Q: The target is the gammaproteobacterial UPF0434 protein CMH98_17060: MDKQLLSMLVCPLCKGKLKLDNEAGELLCTFDGLAYPLQDGVPVMLESEARRMSEEEKLAKAEQSAKPAASRD

The starting minibinder is: MSMKEFLKINFPNLSEEERKIAERLLEENPELADDPSISPSEIYKIAFEAAKKVVGEEEAKKIAMAVATTLANARKAKANS

Where do they meet?

A: The site spans the target's Leu5, Met8 and the loop just after them, plus its stretch from Gln39 to Glu49, where hydrophobic residues lie between acidic ones. All structures and binding effects here are computed, with no experimental test.

Q: What do the binder changes Asn13→Ser and Asn73→Gln do?

A: Asn13, in a loop, touches target Met8; Asn73, in helix 5, hydrogen-bonds to the target backbone at Pro43 and Met45. The mutant ranks worse than the start, which remains the incumbent. Ser13 only grazes Met8, and Gln73 loses both bonds, perhaps being too long.

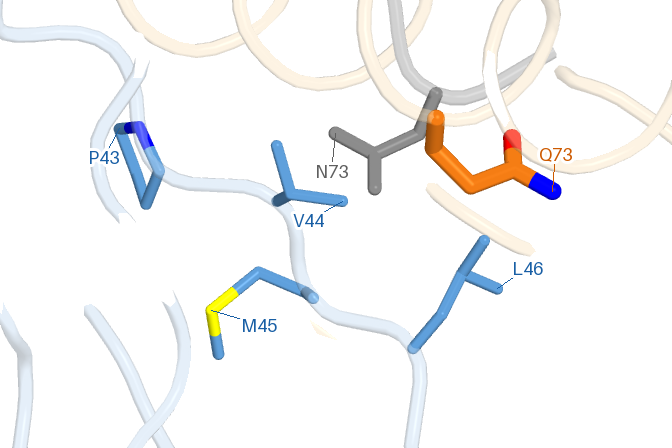
Asn73→Gln beside target Pro43 to Leu46, with the old side chain gray, the new orange and the target blue. Throughout, dashed lines are the polar contacts of just the one model drawn; some don't hold up in repeat predictions, and the text doesn't count them.

Q: And Met1→Ser with Lys62→Arg?

A: Binder Met1 has no steady contact; Lys62, in helix 5, lies against target Leu5 and Met8. The prediction is about level, so the incumbent stays. Ser1 remains unengaged, and Arg62 touches only Met8.

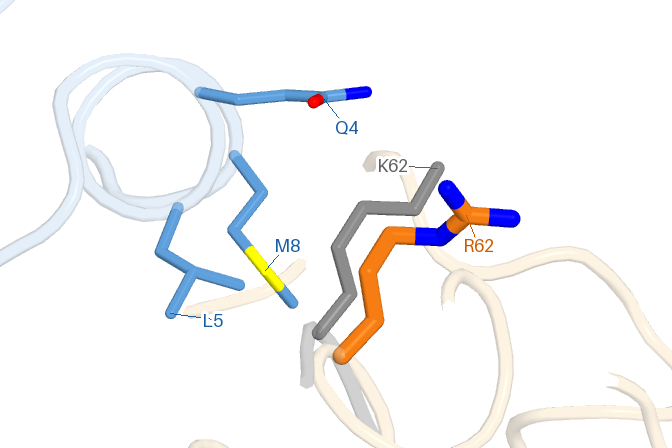
Lys62→Arg near target Gln4, Leu5 and Met8.

Q: What about Val54→Glu and Lys76→Ala?

A: Val54, in helix 4, is off the interface. Lys76, in helix 5, covers target Val44 and Leu46 and forms a salt bridge with Glu49. This mutant ranks worse. Ala76 reaches only Leu46, suggesting that length matters.

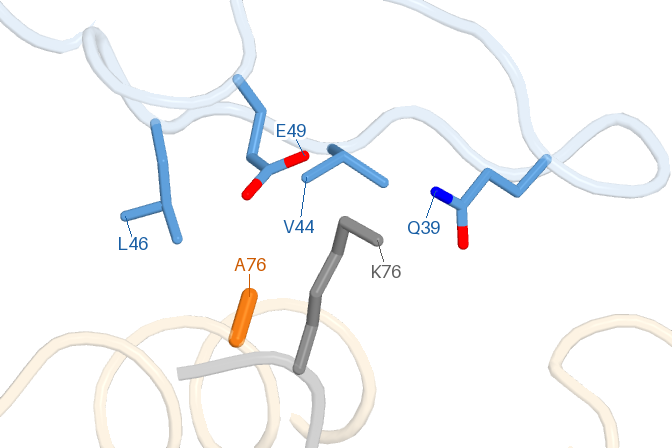
Lys76→Ala near target Val44, Leu46 and Glu49.

Q: How about Asn10→Val with Lys62→Ile?

A: Asn10, in helix 1, makes a backbone hydrogen bond with target Val10 and touches Met45; Lys62 meets target Leu5 and Met8. The pair comes out ahead in the prediction and becomes the incumbent. Those contacts persist, and Ile62 adds target Gln4. Nonpolar side chains plausibly suit these greasy neighbors, though neither change is isolated.

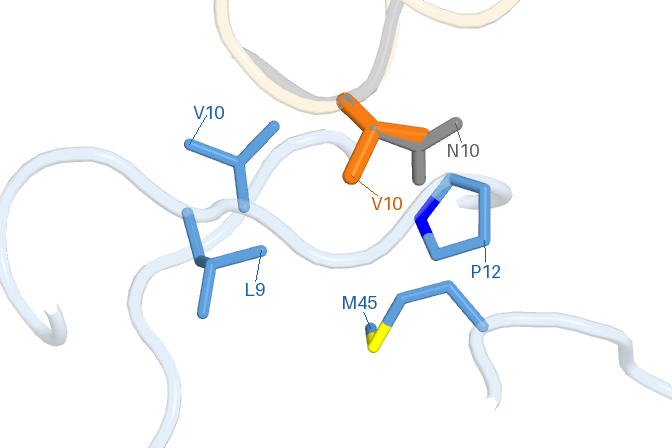
Asn10→Val beside target Val10 and Met45.

Q: Asn13→Val and Ser41→Val?

A: Asn13 touches target Met8, while Ser41, in helix 4, hydrogen-bonds to target Asp40 through backbone and side chain. The mutant ranks worse. Val13 keeps its contact, but Asp40 loses its bonds to binder positions 39 and 41, probably leaving its charge poorly satisfied.

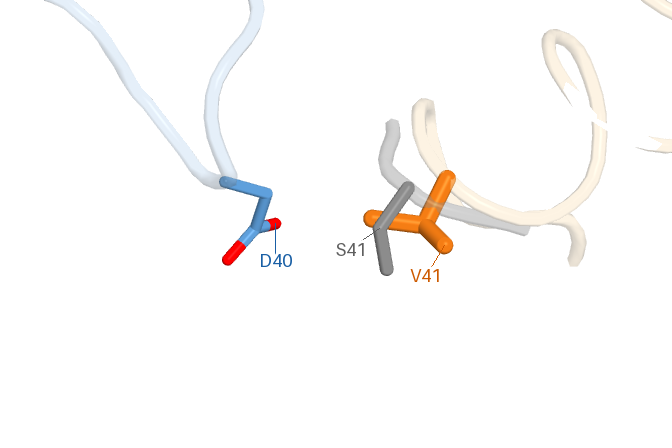
Ser41→Val beside target Asp40.

Q: What happens with Val10→Asn, Ala47→Leu and Asn73→Phe?

A: Binder Val10 touches target Met45, Ala47 in helix 4 has no partner, and Asn73 bonds to the target backbone. The trio comes out behind in the prediction. Asn10 leaves Met45, Leu47 adds no contact, and Phe73 touches target Leu46 without hydrogen bonding. Either loss could matter.

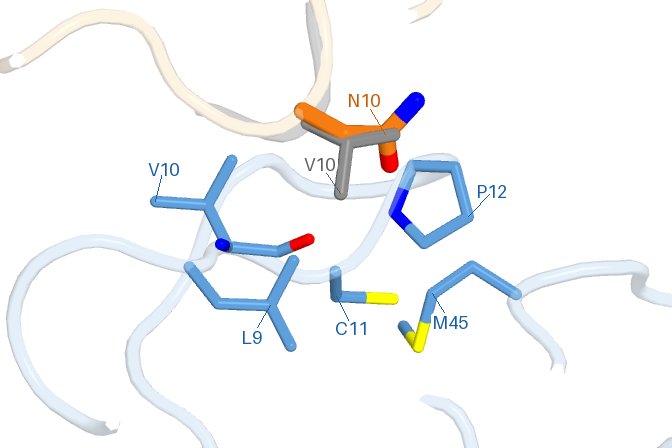
Val10→Asn beside target Val10 and Met45.

Q: And Phe6→Val with Ala77→Trp?

A: Phe6, in helix 1, rests on target Met45; Ala77, in helix 5, skims target Leu46. This ranks worse. Trp77 settles against Leu46, but apparently cannot compensate for the smaller Val6 losing Met45.

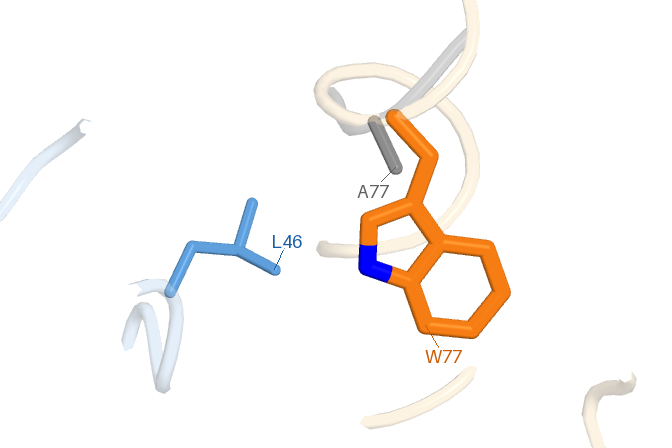
Ala77→Trp beside target Leu46.

Q: What of Val67→Ala and Lys76→Leu?

A: Val67, in helix 5, has no steady target contact. Lys76 now hydrogen-bonds to target Gln39 and lies along Val44, Leu46 and Glu49. The mutant ranks better, and both changes carry forward. Leu76 gives up Gln39 but keeps the rest, so nonpolar packing may suffice; Ala67 could contribute indirectly.

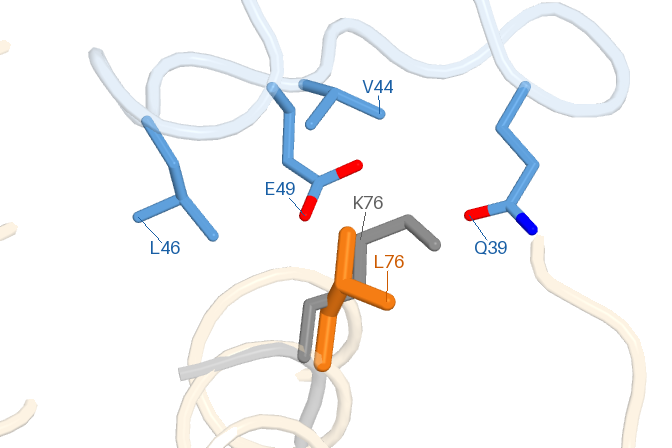
Lys76→Leu among target Gln39, Val44, Leu46 and Glu49.

Q: Ser41→Arg with Leu76→His?

A: Ser41 bonds to target Asp40, and Leu76 holds the contacts just described. The prediction puts this mutant behind. Arg41 only brushes Asp40, and His76 loses target Glu49. An opposite charge seems no substitute for serine's close fit.

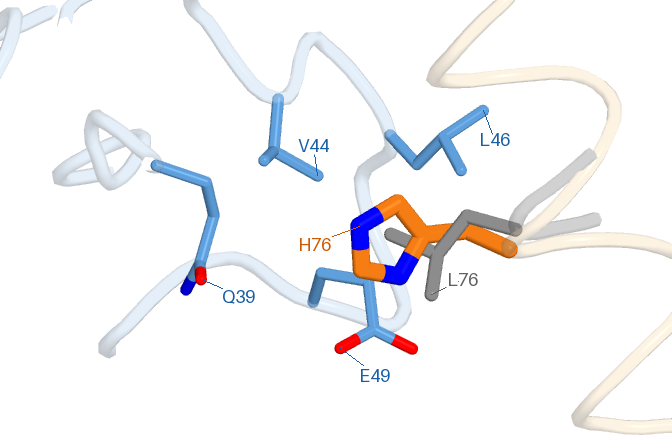
Leu76→His near target Val44, Leu46 and Glu49.

Q: How do Pro40→Ile, Leu76→Glu and Ala77→Phe fare?

A: Pro40, in helix 4, nestles against target Gln39, Asp40 and Val42; Leu76 and, marginally, Ala77 meet target Leu46. The mutant ranks far worse. Ile40 loses Asp40, as do some neighboring serine bonds, Glu76 sits near the target's like-charged Glu49, and Phe77 hardly engages. A disturbed helix start and repulsion are both plausible causes.

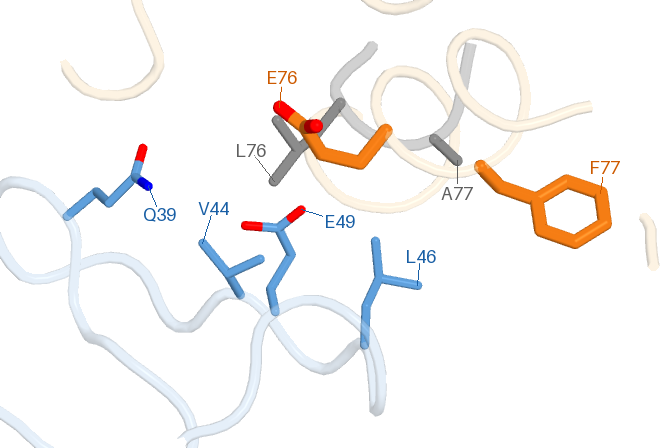
Leu76→Glu and Ala77→Phe near target Leu46 and Glu49.

Q: And Lys61→Asp with Met65→Gln?

A: In helix 5, Lys61 grazes target Leu5, and Met65 touches Leu5 and Pro43. This ranks worse. Gln65 hydrogen-bonds to target Asp2 but loses Pro43, while Asp61 brings a probably unfavorable negative charge near Asp2.

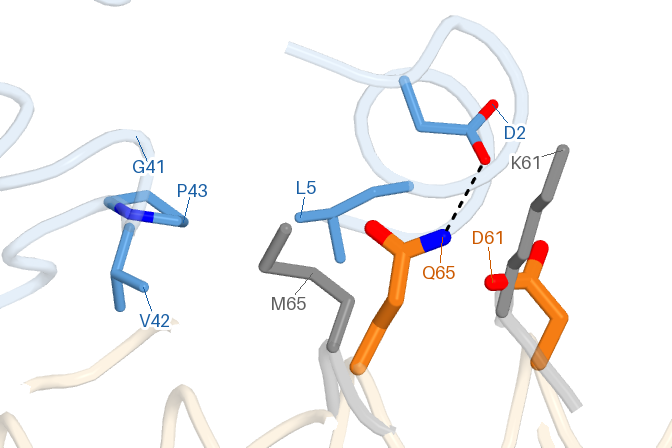
Lys61→Asp and Met65→Gln near target Asp2, Leu5 and Pro43.

Q: What about Met1→Ser, Asn13→Leu and Leu76→Lys?

A: Binder Met1 is unengaged, Asn13 touches target Met8 and bonds to Ser7's backbone, and Leu76 covers target Val44, Leu46 and Glu49. The mutant ranks better and takes over as incumbent. Leu13 keeps Met8 without the bond, Lys76 regains its bond to target Gln39, and Ser1 stays free. A greasier partner for Met8 or the restored bond may help, but the credit cannot be divided.

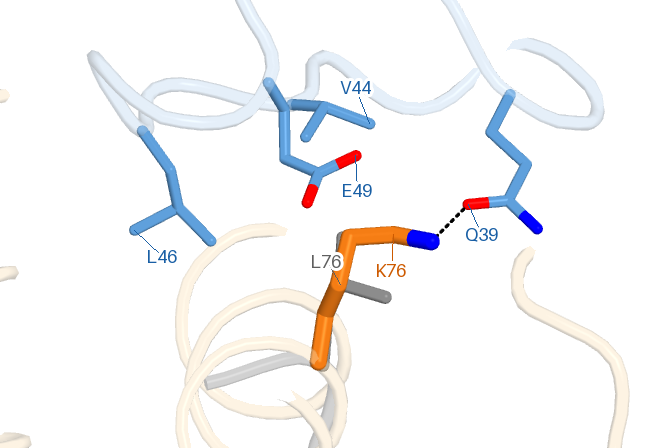
Leu76→Lys among target Gln39, Val44, Leu46 and Glu49.

Q: Leu13→Lys and Met65→Glu?

A: Leu13 touches target Met8, and Met65 target Leu5. The pair comes out far behind in the prediction. Both contacts survive, and Lys13 even bonds to target Ser7's backbone, but placing charges against hydrophobic residues is probably costly.

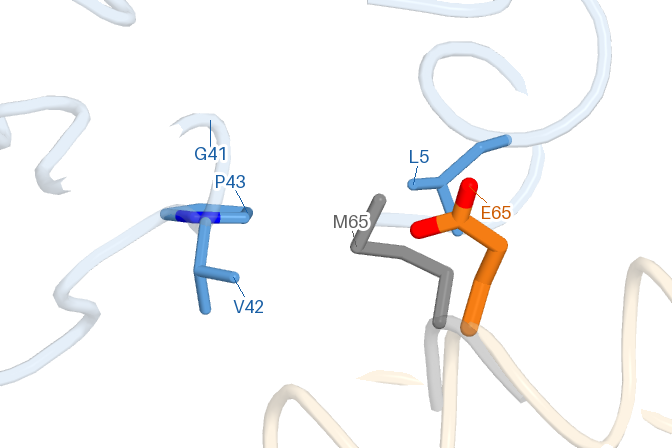
Met65→Glu near target Leu5 and Pro43.

Q: What do Phe11→Asn and Glu18→Ala do?

A: The binder's loop residue Phe11 lies against target Met8 and Leu9; Glu18, in helix 2, scarcely reaches Met8. The mutant ranks far worse. It cannot be placed reliably on the target, so blaming the lost aromatic ring is only an inference.

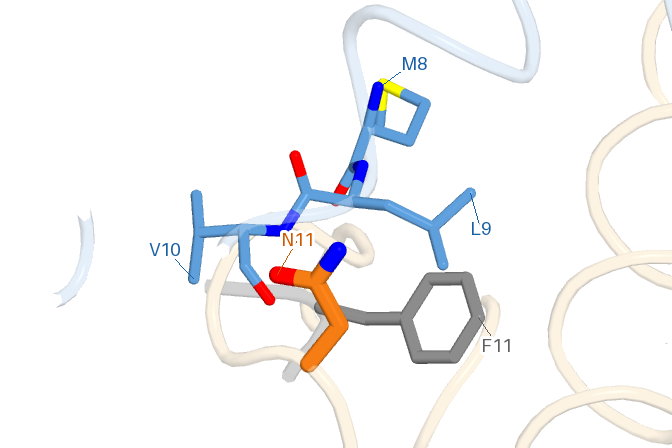
Phe11→Asn, overlaid on the incumbent's pose, near target Met8 and Leu9.

Q: And Pro40→Val with Lys76→Trp?

A: Pro40 touches target Gln39, Asp40 and Val42; Lys76 spans target Gln39, Val44, Leu46 and Glu49. This ranks far worse. Trp76 keeps the Gln39 bond but leaves Leu46 and Glu49. With Val40, some serine bonds to Asp40 again vanish, suggesting that proline positions its neighbors.

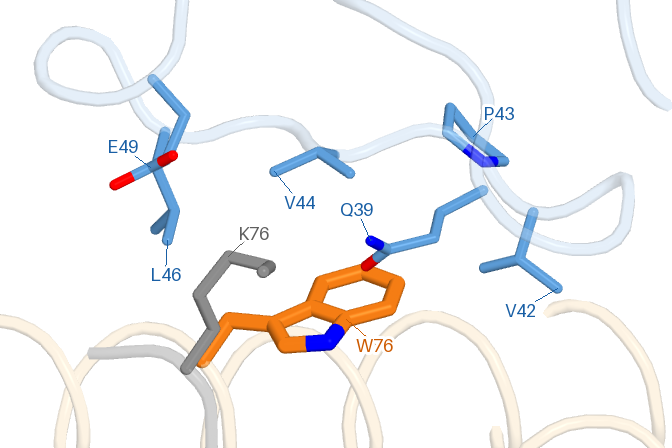
Lys76→Trp near target Gln39, Val42, Val44 and Leu46.

Q: How about Leu13→Phe, Lys61→Met and Asn73→Met?

A: Leu13 meets target Met8, Lys61 skims target Leu5, and Asn73 bonds to the target backbone. The prediction leaves this mutant far behind. Phe13 keeps Met8 and Met61 stays peripheral. Met73 lies along target Val44 to Leu46 without the hydrogen bonds, a likely cost.

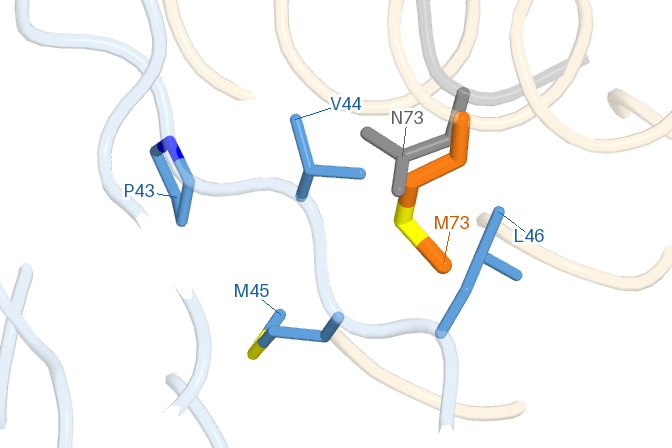
Asn73→Met beside target Pro43 to Leu46.

Q: Ile9→Val, Phe11→Met and Ile62→Ser?

A: Ile9, in helix 1, touches target Pro12, while Phe11 and Ile62 both meet target Met8 and nearby residues. The mutant ranks far worse. No dependable arrangement emerges; shrinking three hydrophobic side chains may remove too much packing.

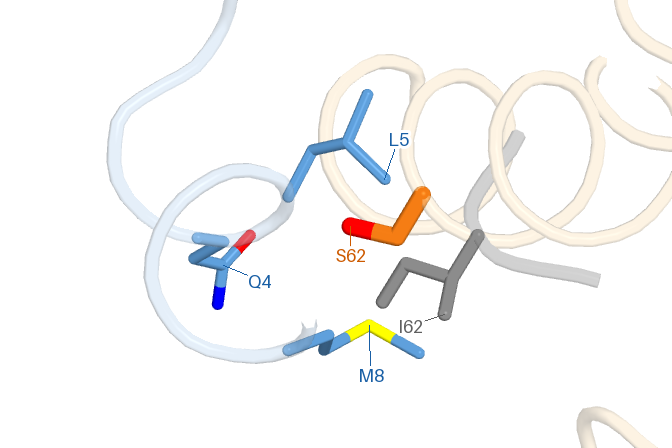
Ile62→Ser near target Gln4, Leu5 and Met8.

Q: What about Val10→Ile and Glu58→Trp?

A: Binder Val10 pairs with target Val10 and touches Met45; Glu58, in helix 5, grazes target Gln4. This ranks worse. Ile10 adds target Leu9 and Pro12, and Trp58 meets Gln4 and Leu5, though binder Leu14 loses Met8 and Ile62 loses Gln4. The contacts do not clearly explain the result.

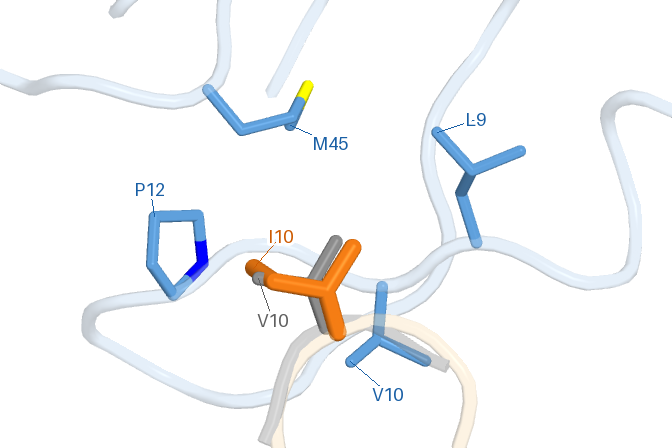
Val10→Ile beside target Leu9, Val10, Pro12 and Met45.

Q: Which design ranks best overall?

A: The incumbent carrying Met1→Ser, Asn10→Val, Asn13→Leu, Lys62→Ile and Val67→Ala: SSMKEFLKIVFPLLSEEERKIAERLLEENPELADDPSISPSEIYKIAFEAAKKVVGEEEAKIIAMAAATTLANARKAKANS

It comes out far ahead of the start in the prediction, with a confidently modeled interface.

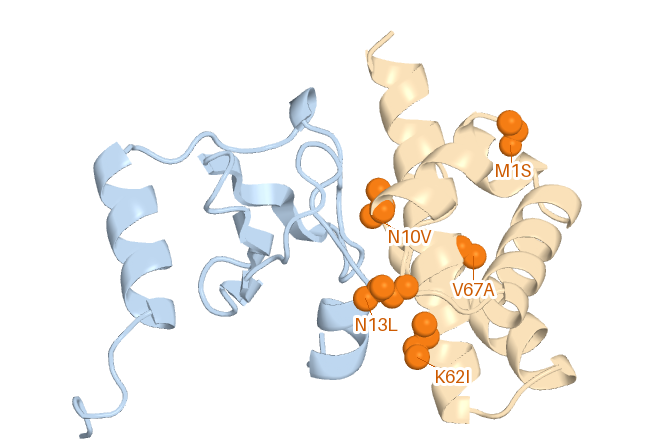
The final complex, target pale blue and binder pale orange, with changed side chains as orange spheres.

Q: What does this target want from a binder?

A: The predictions favor hydrophobic cover for target Leu5, Met8, Leu9 and Met45, supplied by the binder's aromatic Phe6 and Phe11 along with Val10, Leu13, Ile62 and Met65. They also favor precise polar contacts: binder Ser39 and Ser41, flanking Pro40, for target Asp40, and binder Asn73 and the backbone at position 10 for the target backbone. Binder position 76 does best with lysine or leucine lying across target Val44, Leu46 and Glu49.

They disfavor acids near target Asp2, Leu5 or Glu49, smaller replacements for the binder's interface phenylalanines, and trading the bonds of Ser41 or Asn73 for bulk. Because every mutant combines changes, each single-position preference remains an inference.